User: The target is a nuclear transport factor 2 family protein from Planococcus. Where does this nanobody sit on it?

Target: MANVNSEKFFKEMNVAFVIGDLDFIEKHIADDVVWKMEGEETIEGKQQFLDYVGSMDSDHDVKVTIDHVRSDGLHATVTGKMTIDDKKGLVKSYSYQDIYEMDREEAGKIVSLTSTTQEES

Starting binder: ELQLVESGGGLVQAGGSLTVSCAASGRTLSIFFMAWSRQAPGKERELVAGILSSGNTYYADTVKGRFTISRDNAKNTLYLQMNSLKPEDTAMYYCAADDAGTVSGKSDFDYWGQGTQVTVSG

Predicted starting complex, target first:
Amino acid sequence: MANVNSEKFFKEMNVAFVIGDLDFIEKHIADDVVWKMEGEETIEGKQQFLDYVGSMDSDHDVKVTIDHVRSDGLHATVTGKMTIDDKKGLVKSYSYQDIYEMDREEAGKIVSLTSTTQEES
Amino acid sequence: ELQLVESGGGLVQAGGSLTVSCAASGRTLSIFFMAWSRQAPGKERELVAGILSSGNTYYADTVKGRFTISRDNAKNTLYLQMNSLKPEDTAMYYCAADDAGTVSGKSDFDYWGQGTQVTVSG
């Protein structure tokens, strides 16, 4: 039975990033996954991907909204807003866009994630 | 609008079991992520367990294998079954939720209950 990588899946992946659910993330990224973040070095490989997610967690509170999710199974776009609180009195807000590529239309793994953020003034 | 009310806390011996419940009322159709957080005296809140509308679950490492989160959609009730309880599980346990458009970290959920106390004596 074919499973299309649905909008629901990409919302769940977004939750996993926010709460640091590394087990969920590990299951759904390819060994050779690439994460390109505008203005930052590209992260290559599953372990480096997981290490980066783990490093985002401890010193900041993050709240994310999901404004739009669109998926055709192989490609998905998620857009929304995020607020990052450094717990020292600085709160910054951003708009974001994540573009996902999957290795197959059903029960796929993420092979590429491209993230763009723009600070909101 | 959305109200979350916890119950089922109490005093329990180390090694024992306890189930806490959270009844949700009001607007529940768009709840995407529900969770249990706990706070021990003098400590920050800790996300203990979460459940997505899909049924997928998350557990903190400190409770994996001992705690089970579940939801009963017919009763609009979230549960946390706690087995093999330890004194360090002593805390106020809070039910929390985000609606479908928001995902929060450990302490910033959109909706919170008032909590139920769990005390584990050694």

Model: The site spans a helical patch, including target Lys11, Glu12, Val15 and Ile19, and a strand from Asp61 to Ile66. Numbering is sequential along each chain. All structures and binding effects here are computed predictions, not measurements.

User: In the first trial, is binding lower or higher after Leu52Ile, Ser54Ala, Ser104Phe and Lys106His in the binder?

Model: Lower, by prediction, so the start remains the reference, the best design so far. Alanine cannot keep Ser54's side-chain hydrogen bond to target Glu12, and mostly neutral histidine is unlikely to keep Lys106's salt bridge to target Asp57. Either could matter, but the variant has no reliable pose.

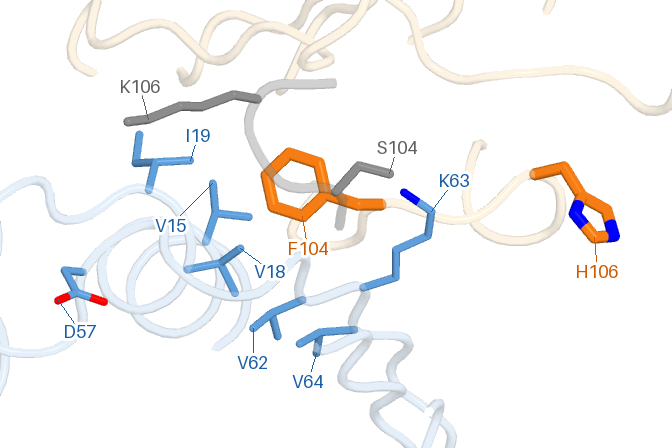
Ser104Phe and Lys106His, with old side chains gray, new ones orange, and target residues, including Ile19 and Asp57, blue. The close-ups each come from a single predicted structure, whose polar contacts are dashed; the text follows the consensus of the predictions, so the two can differ.

User: Do Ser54Asp, Gly101Trp, Val103Phe and Ser104Arg weaken the interaction?

Model: Yes, they are predicted to weaken it. In the reference, binder Gly101 and Val103 form backbone hydrogen bonds with target Ile66 and Val64. Bulkier residues may disturb this pairing, though the new placement is uncertain.

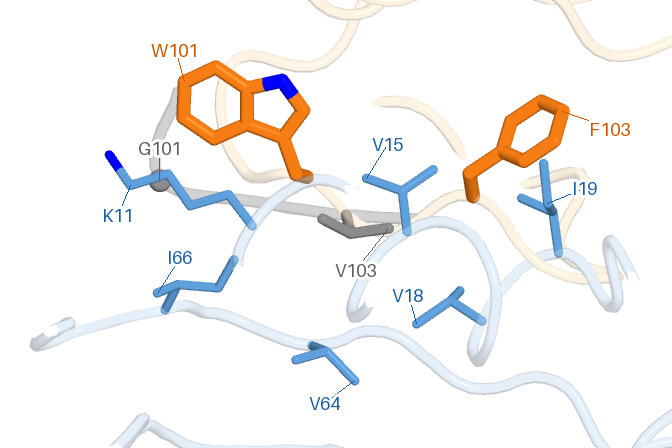
Val103Phe and Gly101Trp laid onto the earlier pose, near target Val15, Val64 and Ile66.

User: Say what Ala100Asp does to the interaction.

Model: It tightens the predicted interaction and joins the reference. The alanine in CDR3 has no steady partner, whereas aspartate forms a salt bridge with target Lys11. That charge pair apparently outweighs a lost backbone hydrogen bond between binder Asp108 and target Lys63.

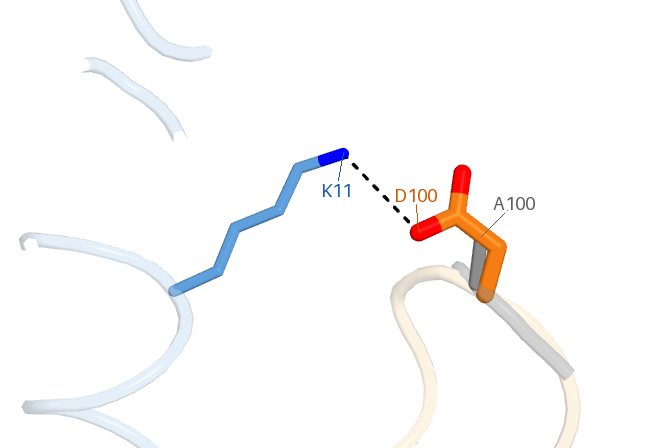
Ala100Asp beside target Lys11.

User: Do Gly101Met, Val103Tyr and Ser104Glu weaken binding?

Model: Yes, predicted binding falls sharply. All three enlarge side chains where CDR3 runs along the target strand, so crowding is plausible. Without a dependable pose or separate substitutions, the cause stays open.

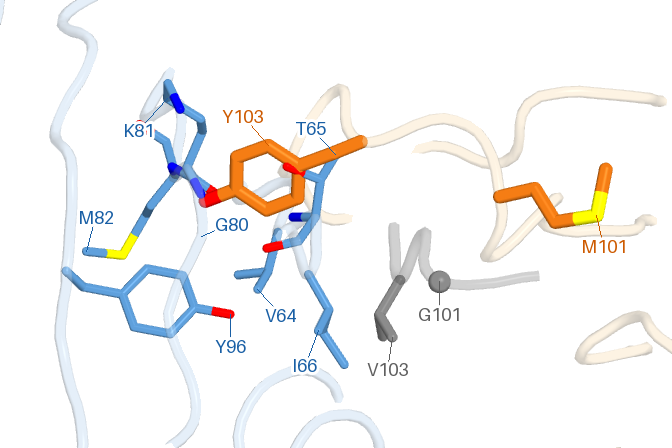
Val103Tyr and Gly101Met laid onto the earlier pose, near target Val64, Thr65 and Ile66.

User: Is binding lower or higher after Val103Tyr alone?

Model: Lower, in the model. The valine rests against target Val15 and Val18 while its backbone pairs with target Val64. The tyrosine cannot be placed confidently; perhaps its ring does not fit this arrangement of the loop.

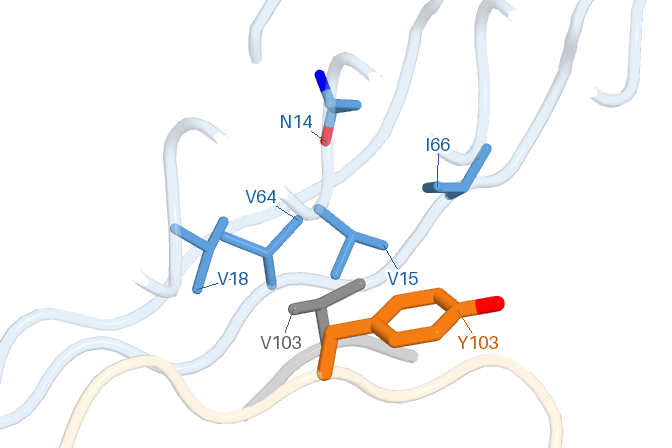
Val103Tyr with target Val15, Val18 and Val64.

User: Does Val103Leu weaken the interaction?

Model: Yes, the computed interaction weakens. Leucine is hydrophobic like valine, but longer and differently branched. Its pose is unresolved, yet the result suggests that shape matters when this position faces target Val15 and Val18.

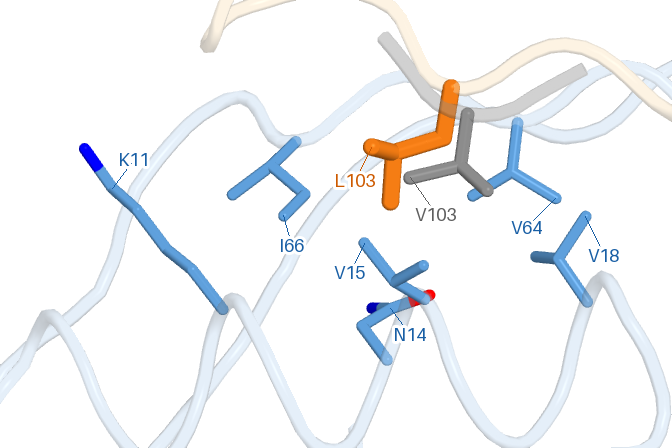
Val103Leu with target Val15, Val18 and Val64.

User: Say what Phe32Leu, Tyr58Glu and Thr102Asn do.

Model: They loosen the predicted interaction. In the reference, Phe32 lies against target Lys11 and Val15, Tyr58 against target Ile19 and Asp21, and Thr102 against target Lys63. Removing two rings and bringing negative charge near Asp21 could both hurt, though no trustworthy pose confirms it.

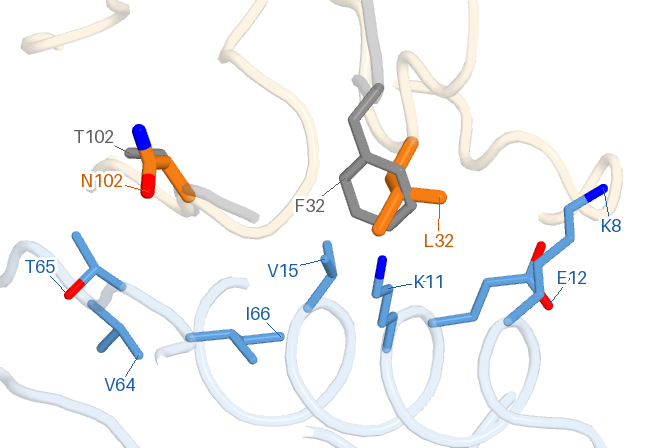
Phe32Leu and Thr102Asn with target Lys11, Val15 and Thr65.

User: Do Leu52Phe, Asn56Ser, Thr102Gly and Ser104Tyr weaken binding?

Model: No, they strengthen predicted binding, and all four enter the reference. The pose shifts. Phe52 keeps leucine's contacts with target Glu12 and Val15 and adds Ala16 and Phe24. Ser56 meets target Phe24 where asparagine bonded to Glu12. Tyr104 settles against target Val15, whereas serine only grazed the site, and Gly102 gives up packing on target Lys63.

Binder Ser53 also takes over from Ser54 in hydrogen bonding to target Glu12. Fuller coverage of the hydrophobic patch may explain the gain, but no single substitution can claim it.

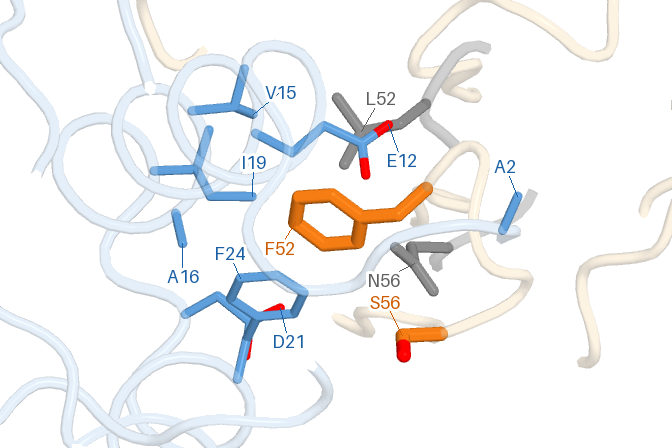
Leu52Phe and Asn56Ser with target Glu12, Val15, Ala16 and Phe24.

User: Is binding lower or higher after Phe52Leu, Asp100Ala, Gly101Ser and Gly102Ser?

Model: Much lower, by prediction. The variant removes the Phe52 ring and the Asp100 charge, which in the reference pairs with target Lys8 and Lys11. Replacing two glycines may also restrict the loop, but no clear pose emerges.

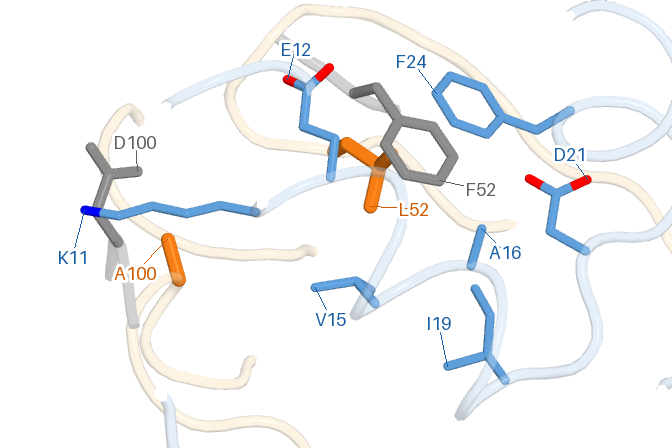
Phe52Leu and Asp100Ala with target Lys11, Val15 and Phe24.

User: Does Val103Tyr weaken the interaction in the shifted pose?

Model: Yes, it is predicted to. Valine here only brushes the strand, while tyrosine packs against target Lys63 and Thr65, and polar contacts appear elsewhere. However, binder Phe52 loses target Ala16 and Phe24, and binder Ile31 loses a backbone hydrogen bond to target Lys8. Those losses may outweigh the gains.

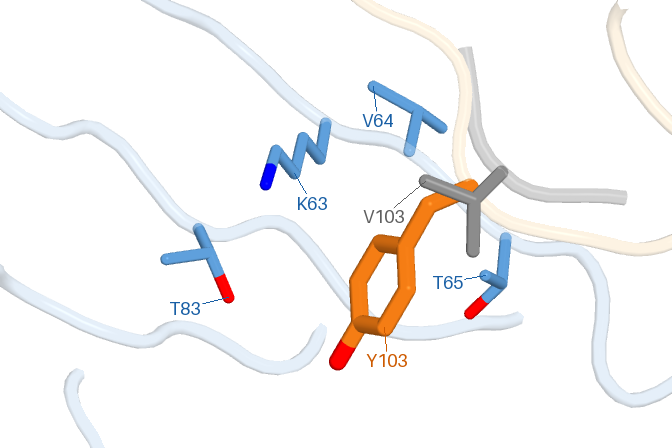
Val103Tyr with target Lys63 and Thr65.

User: Say what Leu29Ser does.

Model: It tightens the modelled interaction and is carried forward. Neither residue at this CDR1 position steadily touches the target, so the effect is presumably indirect. Binder Phe32 gains packing on target Lys11 and Glu12, and binder Glu44 forms a salt bridge with target Lys87. Other contacts disappear, leaving no clear explanation.

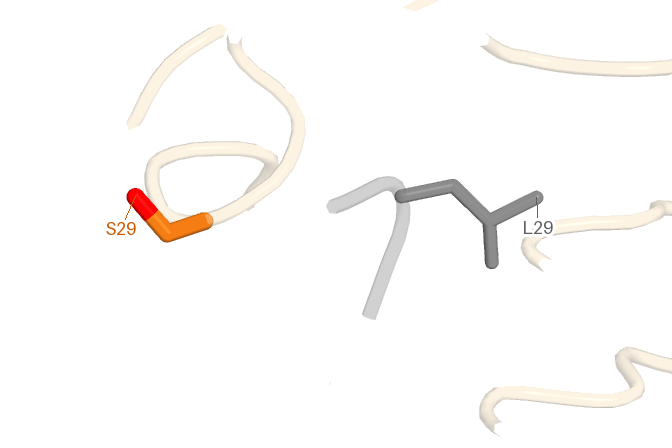
Leu29Ser, with the old binder laid onto the new pose.

User: Do Phe52Leu, Val103Tyr, Tyr104Ser and Ser107Ala weaken binding?

Model: Yes, the predicted loss is large. In the reference, Tyr104 packs against target Val15, Val64 and Ile66 and pairs with Val64's backbone. Serine hardly reaches the target, although Tyr103 takes over much of that role. Ala107 loses the hydrogen bond to target Asp61, and binder Asp108 loses its salt bridge to target Lys63, while Leu52 still meets the helical patch. The rearranged CDR3 is a plausible cause.

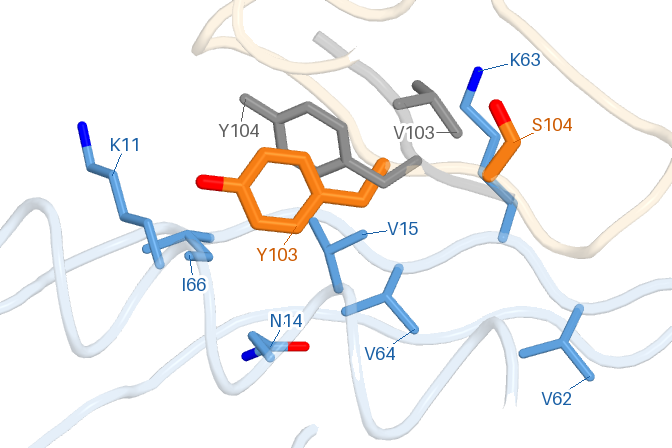
Tyr104Ser and Val103Tyr with target Val15, Val64 and Ile66.

User: Is binding lower or higher after Ser107Leu?

Model: Neither; predicted binding is essentially the same, and the reference stays. Leucine only skims target Asp61, so serine's hydrogen bond to it seems dispensable.

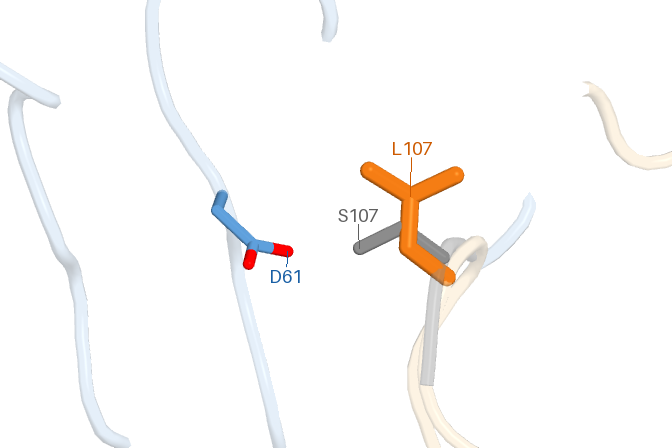
Ser107Leu beside target Asp61.

User: Do Asp98Gly, Val103Tyr and Ser107Leu weaken the interaction?

Model: No, the predicted interaction tightens, making this the reference. Tyr103 lies against target Lys63 as valine did, and Leu107 trades a hydrogen bond for packing on target Asp61. Binder Phe33 and Phe52 regain target Val15 and Phe24 respectively, though binder Lys64 loses its salt bridge to target Asp23.

Position 98 has no steady contact before or after. Glycine there might help the loop accommodate tyrosine, but no trial isolates it.

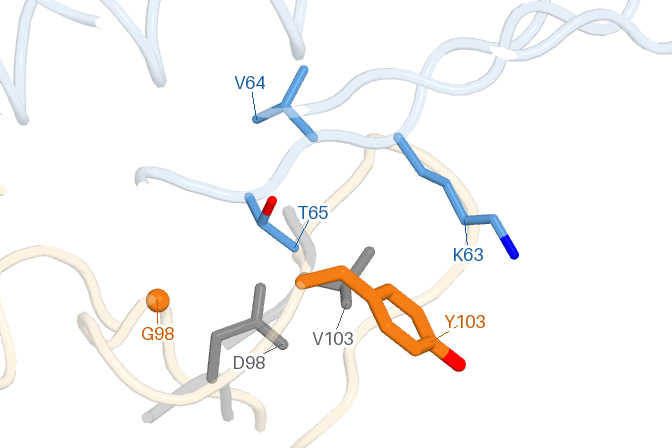
Val103Tyr and Asp98Gly with target Lys63, Val64 and Thr65.

User: Say what Tyr103Phe does.

Model: Nothing notable; the predicted interaction holds, and the reference keeps tyrosine. Both rings rest on target Lys63, suggesting that the hydroxyl adds little.

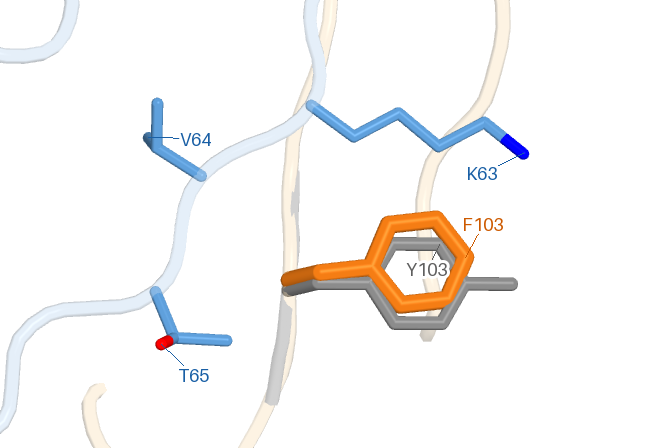
Tyr103Phe with target Lys63, Val64 and Thr65.

User: Which design is best overall?

Model: The one carrying Leu29Ser, Leu52Phe, Asn56Ser, Asp98Gly, Ala100Asp, Thr102Gly, Val103Tyr, Ser104Tyr and Ser107Leu. It is predicted to bind far better than the start, with a confidently modelled interface.

Final binder: ELQLVESGGGLVQAGGSLTVSCAASGRTSSIFFMAWSRQAPGKERELVAGIFSSGSTYYADTVKGRFTISRDNAKNTLYLQMNSLKPEDTAMYYCAAGDDGGYYGKLDFDYWGQGTQVTVSG

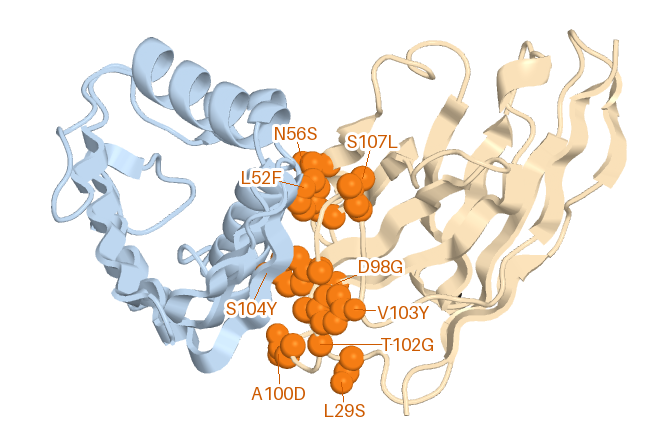
The final complex, with the target pale blue, the binder pale orange, and side chains that differ from the start as orange spheres.

User: What does this target want from a binder?

Model: The predictions favor aromatic cover over target Val15, Ile19 and Phe24, supplied by binder Phe32, Phe33, Phe52 and Tyr58. Binder Tyr104 spans helix and strand, pairing its backbone with target Val64. Around that core, they favor complementary charges: binder Asp100, Lys106 and Asp108 opposite target Lys11, Asp57 and Lys63. Binder Ser53 and Ser54 supply hydrogen bonds to target Glu12.

Binder position 103 depends on context: valine beats leucine and tyrosine when it faces the helix, while the final loop accepts tyrosine or phenylalanine against target Lys63. Position 107 tolerates serine or leucine. The predictions disfavor replacing binder Gly101 or removing the rings at 32, 52, 58 and 104, although those warnings come only from combined substitutions.